Scientist: The target is a bacterial DUF937 domain-containing protein.

Target sequence: MQQYTGAAAAPAQSNVQDDFDQVAQSAPPSELADGLAAAFRSDKTPDFGQMAAQLFSNSSGQERAGILNTLINVAGPMILSQVLSRRTGPNAGGGLSSLIDMLTSGQQTRITPEQAEQIPAEAVQEIAAQAEKKDPSVIDQVSNFYAEHPTLVKTLGAAALSIALSKIAQRQQGS

Starting minibinder: SSERKERLRELLRELEEKAEKYKKIFEKLFEEIDEDDEEEYEEIEFALPWFLFFFEVMFEVLRSLLNQ

Here is the predicted structure of the unmutated complex.
């Protein structure tokens, strides 16, 4: 996704990144966080769980740990261990099985980047949805996280639009 | 402040126009989608949520700033 896919895609990707920078630079971090929270809650956007899972899937191990630790800090690590137990069952691999046990027993309450890389996005979607039901303020905390580090949202937004432009340009050239 | 708000209004108008253009592109892509092409389907399914979220963040920030 980081490579050029076509000439039309590259100018559009740069253009919308500049737009996002203008918006983000026009606002203090608190206003950007409020905008992120409103977007997570909007009926014009996908559910918080879906967006959190997509952010997670496109994040580094450090960012994945940050997202997960934000979720379990609000909702408790037991939600994570319960979701992982249901999704992996008795066939969990050694690393995930050990993490589940440590979270359940309270021996571990934070996720390392290496552990976060082993957690499937579908689990994150479920955990985020359950965290939201337990305490809706989790959306505000996730929004504060990304307001301090807006590059991921910018990059994913630009990549999404580049994909759409590349696909439609391909079809128009093929005609 | 007045000059700043005018710049923000202009940016909001430009973004609304871009969002409408991209919305039409996504509508056309979905009308012509080949669901048996798993790679294309997955790419468009990934892109649509981010398009919606990306523009909604910018709209919410700008509208909040303009209401101050």
């Amino acid at each position: 996704m980081q490579q050029y896919t076509g000439a039309a895609a590259a100018p559009a990707q740069s253009n919308v990144q500049d737009d996002f920078d203008q918006v983000a630079q026009s606002a203090p971090p608190s206003e950007l966080a409020d905008g992120l929270a409103a977007a997570f809650r909007s009926d014009k956007t996908p559910d918080f769980g879906q967006m959190a899972a997509q952010l997670f899937s496109n994040s580094s191990g450090q960012e994945r740990a940050g997202i997960l630790n934000t979720l379990i800090n609000v909702a408790g690590p037991m939600i994570l261990s319960q979701v992982l137990s249901r999704r992996t069952g008795p066939n969990a691999g050694g690393g995930l099985s050990s993490l589940i046990d440590m979270l359940t027993s309270g021996q571990q309450t934070r996720i390392t980047p290496e552990q976060a890389e082993q957690i499937p996005a579908e689990a994150v979607q479920e955990i985020a949805a359950q965290a939201e039901k337990k305490d809706p303020s989790v959306i505000d905390q996730v929004s504060n996280f990304y307001a301090e580090h807006p590059t991921l949202v910018k990059t994913l937004g630009a990549a999404a639009l580049s994909i759409a432009l590349s696909k439609i340009a391909q079809r128009q050239q093929g005609s | 402040s007045s000059e700043r708000k005018e710049r923000l209004r202009e940016l909001l108008r430009e973004l609304e126009e871009k969002a409408e253009k991209y919305k039409k592109i996504f509508e056309k892509l979905f009308e012509e989608i080949d669901e048996d092409d798993e790679e294309e389907y997955e790419e468009i399914e990934f892109a649509l949520p981010w398009f919606l979220f990306f523009f909604e963040v910018m709209f919410e920030v700008l509208r909040s700033l303009l209401n101050q």

All structures and binding outcomes here are computed, not measured.

Which way does affinity move with L29A/E43D/E56Y?

Colleague: Downward, by prediction, so the start remains the running best. The binder's Leu29 lies against the target's Ala164, Lys167, Ile168 and Arg171; alanine reaches only Ile168. Binder Asp43 preserves the salt bridge to target Lys167, while Tyr56 loses target Thr45. Thinner packing may be responsible.

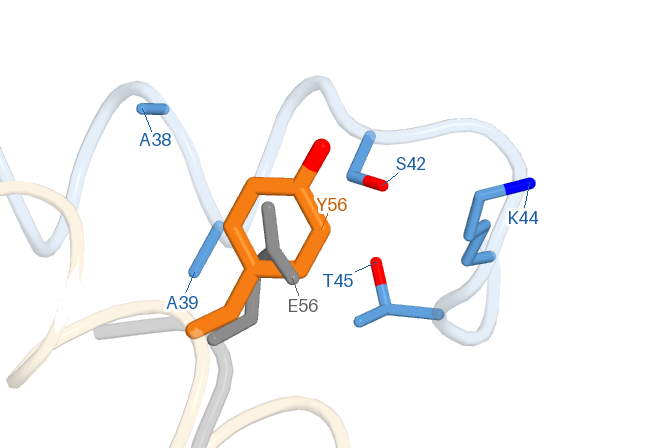
E56Y near target Ala39, Ser42 and Thr45, with the old side chain gray, the new orange and the target blue. Each close-up shows one of several predicted models, with close polar atoms joined by dashes; the text follows the consensus of the predictions, so the two can differ.

Scientist: Does P49I/L52I weaken or strengthen the grip?

Colleague: Neither, in the model. Binder Ile49 keeps target Pro46 and adds Met51, and Ile52 settles against target Lys44, but these additions bring no evident benefit.

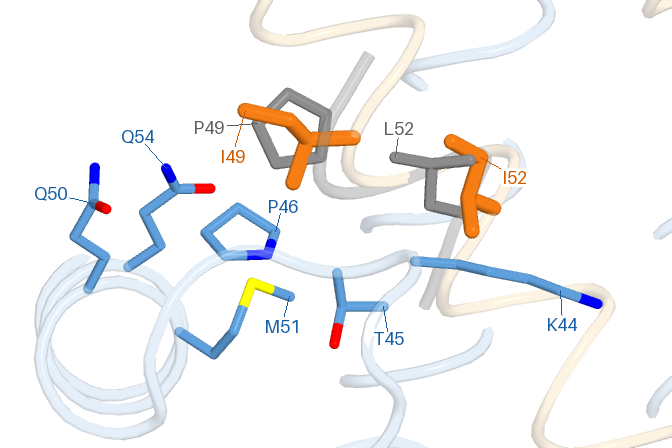
P49I/L52I near target Lys44, Pro46 and Met51.

Scientist: Is R4P/L8F/L62A a gain or a loss?

Colleague: A large predicted loss. Proline removes the binder's hydrogen bond to the backbone of target Ser26, and Ala62 no longer reaches target Val23. The binder's new Phe8 rests on Ser26, apparently too little compensation.

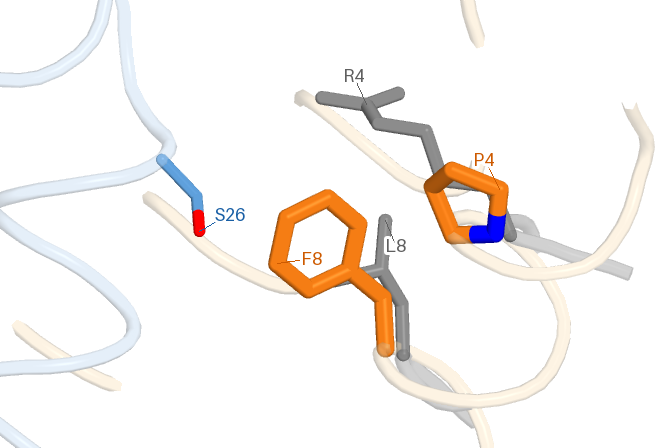
R4P and L8F with target Ser26.

Scientist: Where does I25L/F55G take affinity?

Colleague: Sharply downward, the prediction says. Binder Leu25 holds target Ile168 but loses Ala164, and Gly55 gives up target Leu161. Binder Tyr22 also leaves Leu161. Glycine could additionally destabilize the binder's second helix.

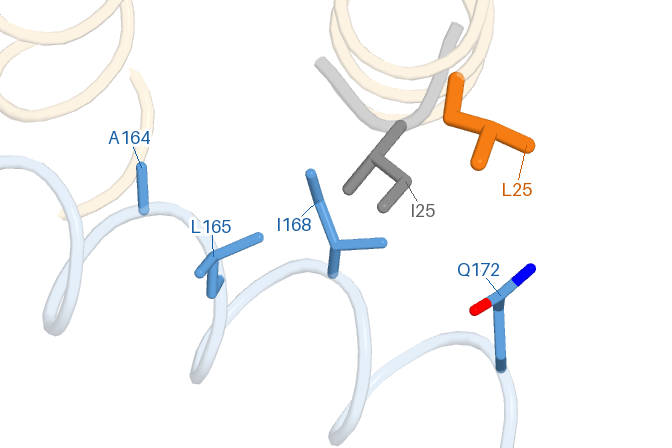
I25L near target Ala164 and Ile168.

Scientist: Does I44Q/A47W/P49L loosen or tighten binding?

Colleague: The computed grip is essentially unchanged. Binder Gln44 meets target Lys167, Trp47 adds target Ala159, and Leu49 stays on target Pro46. Lost contacts with the target's Gln54 and Leu161 may offset the additions.

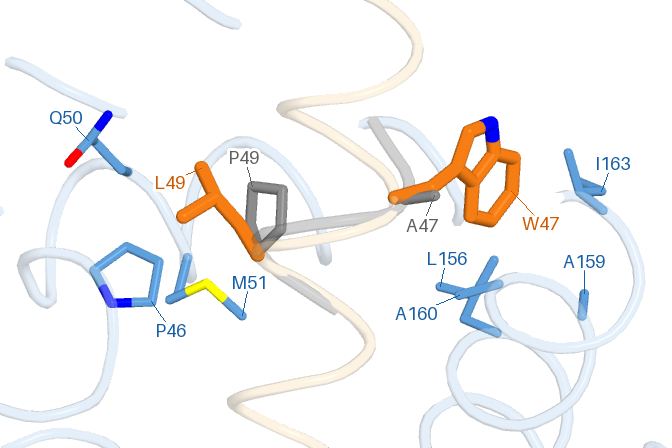
A47W/P49L near target Pro46, Ala159, Ala160 and Ile163.

Scientist: Is L11H/L52Y/L62W a gain or a loss for binding?

Colleague: A loss, as modelled. Binder His11 hydrogen-bonds to target Gln22, Tyr52 meets target Lys44, and Trp62 spreads over target Gln22, Val23 and Ser26. However, binder Arg4 loses its bond to Ser26, perhaps displaced by the bulky tryptophan.

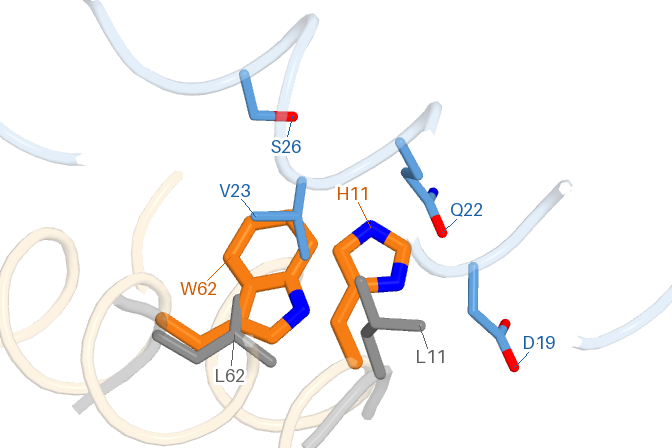
L11H and L62W near target Gln22, Val23 and Ser26.

Scientist: In which direction does L29F/V61A shift affinity?

Colleague: Downward, computationally. Binder Phe29 retains target Ile168 and Arg171 but misses Ala164 and Lys167. Ala61 only grazes the target's Val23 and Leu32, which valine covered. Either poorer fit could matter.

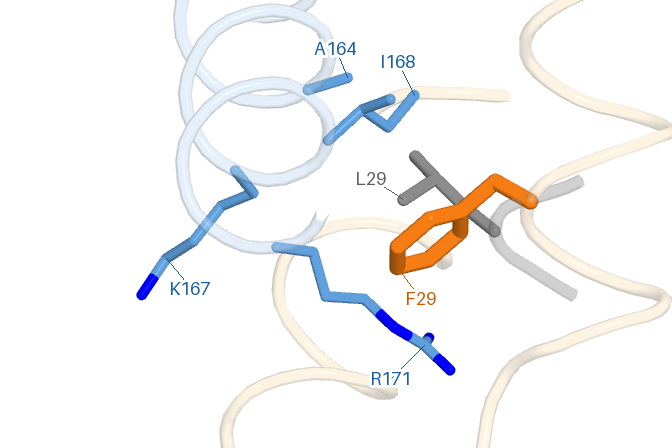
L29F near target Ala164, Lys167, Ile168 and Arg171.

Scientist: Does V61T/S64I weaken or strengthen the hold?

Colleague: It is predicted to strengthen it, and this mutant becomes the running best. Binder Thr61, shaped much like valine, keeps target Val23 and Leu32. Ile64 trades serine's hydrogen bond to target Glu31 for packing against Glu31 and Asp34. Even acidic side chains offer carbon surface to cover, which may help, though neither substitution appears alone.

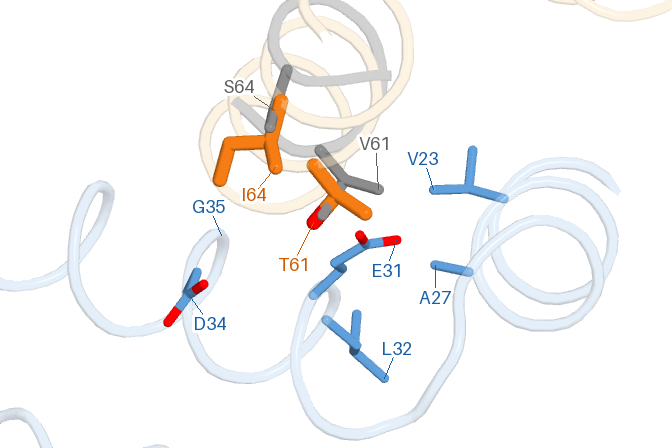
V61T/S64I near target Val23, Glu31, Leu32 and Asp34.

Scientist: On that background, is L15V/F46R/W50A a gain or a loss?

Colleague: A predicted gain, so all three carry forward into the new running best. Binder Val15 stays on target Asp19, and position 46 goes from packing against target Gln54 to a backbone hydrogen bond with it. Replacing binder Trp50 surrenders target Met51, Gln54 and Leu55, leaving Leu156. A smaller residue may let the helix seat better, but that is inference.

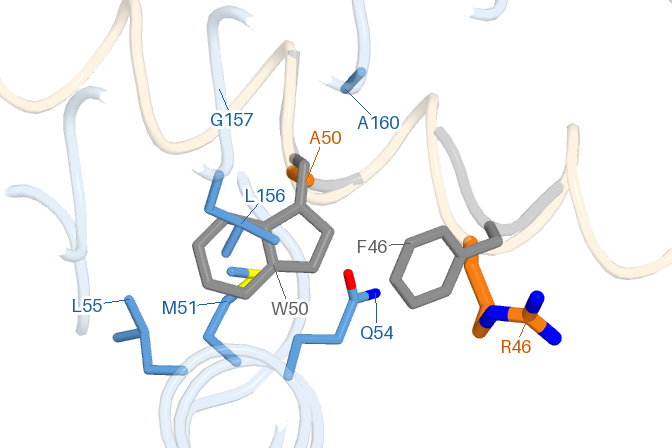
F46R/W50A near target Met51, Gln54, Leu55 and Leu156.

Scientist: Which way does affinity go with E14R/K28M/E60A?

Colleague: It stays put in the prediction. Binder Arg14 gains a salt bridge to target Asp19 and a hydrogen bond to Gln22, while Met28 keeps target Ile168. Ala60 loses target Ala38, and binder Glu56 loses its hydrogen bond to target Ser42.

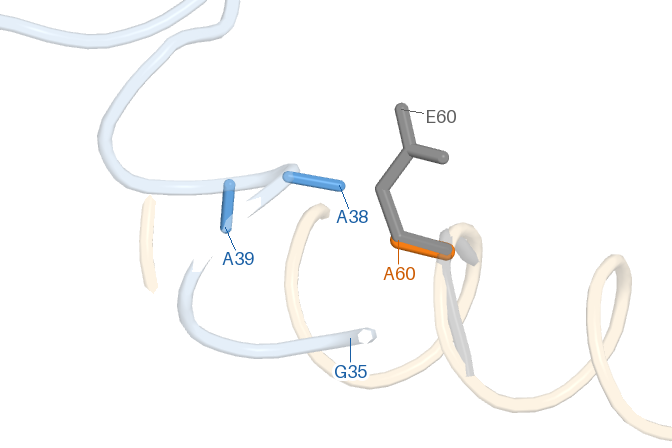
E60A near target Gly35 and Ala38.

Scientist: Does K28M/E60A alone weaken or strengthen the grip?

Colleague: Neither, by computation. Binder Met28 again takes lysine's place on target Ile168, and Ala60 retains only target Gly35. The similar outcome without Arg14 suggests its salt bridge adds little, perhaps because water competes for such charges.

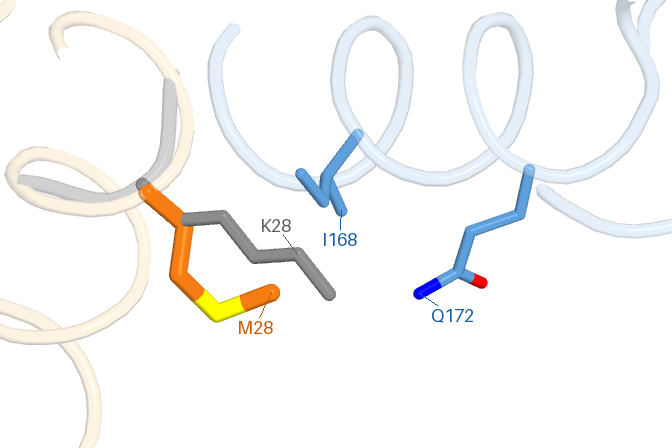
K28M near target Ile168 and Gln172.

Scientist: Is I25F/K28M/F53Y a gain or a loss?

Colleague: Seemingly a wash, as predicted affinity goes. Binder Tyr53 keeps most of phenylalanine's pocket, the target's Leu36, Ala39, Phe40, Met51 and Val153, losing Leu55 but hydrogen-bonding to Leu36's backbone. Binder Phe25 loses target Ala164, and Met28 leaves the interface.

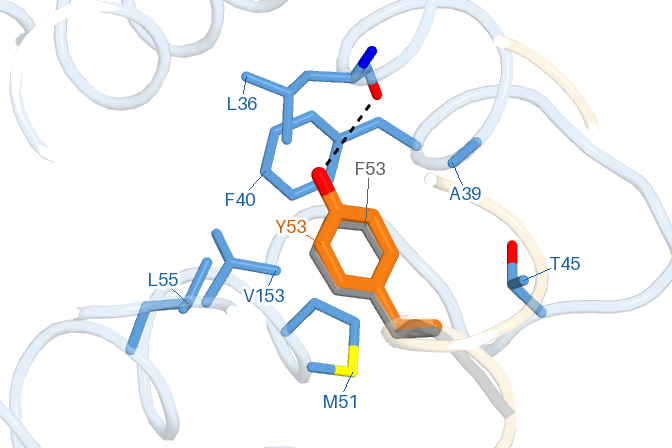
F53Y among target Leu36, Phe40, Met51 and Val153.

Scientist: Where does affinity move with I25L/F53A/F55Y?

Colleague: Far downward, in the model. Binder Ala53 touches only target Met51, leaving that hydrophobic pocket largely empty. Leu25 keeps only target Ile168, while Tyr55 gains target Val16. The lost ring is a plausible cause, but the earlier steep drop with I25L/F55G also involved positions 25 and 55.

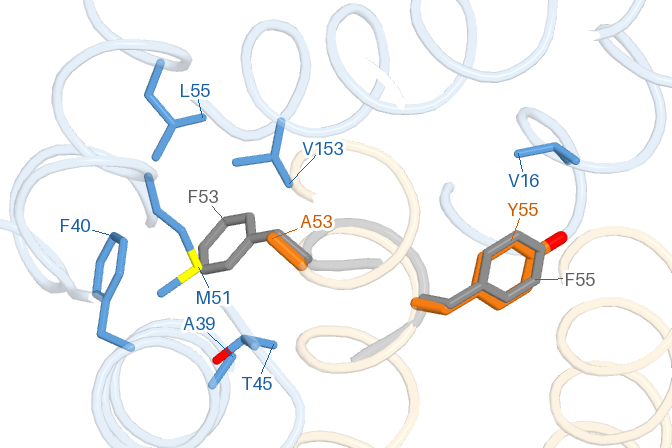
F53A/F55Y near target Val16, Phe40 and Met51.

Scientist: Does I25V/L29D/F54T loosen or tighten the hold?

Colleague: The predicted hold is about the same. Binder Val25 keeps its partners and adds target Tyr4. Asp29 sheds packing but forms a salt bridge with target Arg171, as binder Glu40 loses its own. Thr54 loses target Val16 and Lys154 yet hydrogen-bonds to the backbone of Val153 and Gly157. Polar bonds may be replacing hydrophobic contact.

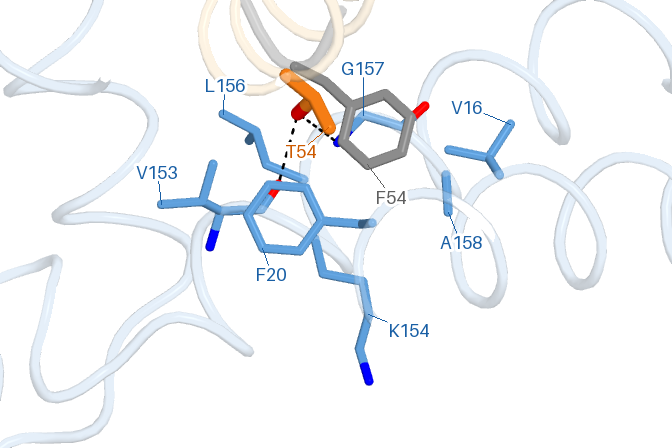
F54T near target Phe20, Val153 and Gly157.

Scientist: Is K18M/F26L/A50L a gain or a loss?

Colleague: A modelled loss. Binder Met18 packs more widely but forfeits lysine's hydrogen bond to target Asn15 and salt bridge to Asp19. Leu26 stays on target Ala164, and Leu50 adds target Gln54 and Ala160. The missing polar bonds or renewed bulk at position 50 could be responsible.

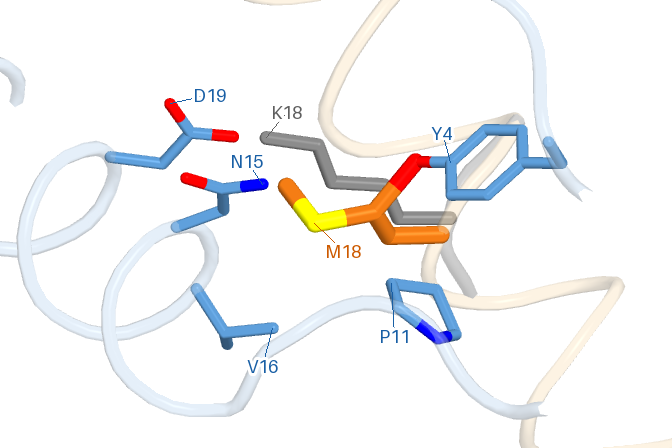
K18M near target Asn15, Val16 and Asp19.

Scientist: Which design is best overall?

Colleague: The one carrying L15V/F46R/W50A/V61T/S64I, predicted to bind far better than the start, with a confidently modelled interface.

Final sequence: SSERKERLRELLREVEEKAEKYKKIFEKLFEEIDEDDEEEYEEIERALPAFLFFFEVMFETLRILLNQ

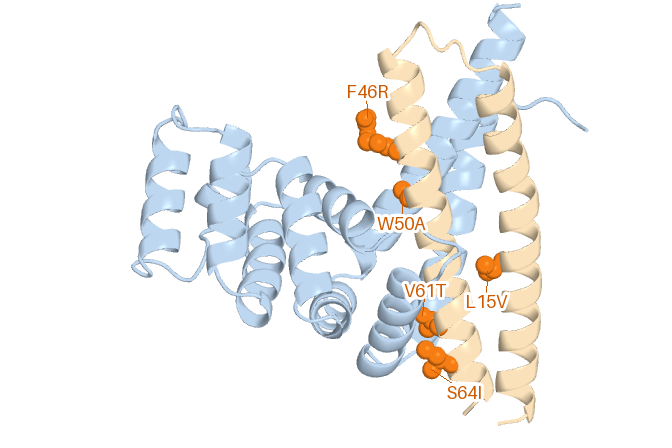
The final complex, with the target pale blue, the binder pale orange and side chains that differ from the start as orange spheres.

Scientist: What does this target want from a binder?

Colleague: The predictions favor an aromatic at binder position 53, in the pocket around target Leu36, Phe40 and Met51, with binder Val57 and Met58 covering target Phe20. Binder position 54 can be phenylalanine or threonine. Along the target's Ala164 to Arg171 stretch, they favor isoleucine or valine at binder position 25, though phenylalanine is tolerated, and leucine or possibly aspartate at 29.

The best design also has a small residue at 50, threonine at 61 and isoleucine at 64. Its binder Arg4, Lys18, Glu40 and Glu43 make polar bonds to target Ser26, Asp19, Arg171 and Lys167, respectively.

Since substitutions come in groups, the cautions are tentative: avoid alanine at binder positions 29, 53 or 61, leucine at 25, replacing Phe55 or Leu62, and removing the bonds made by Arg4 or Lys18. Extra contacts alone do not reliably improve predicted binding.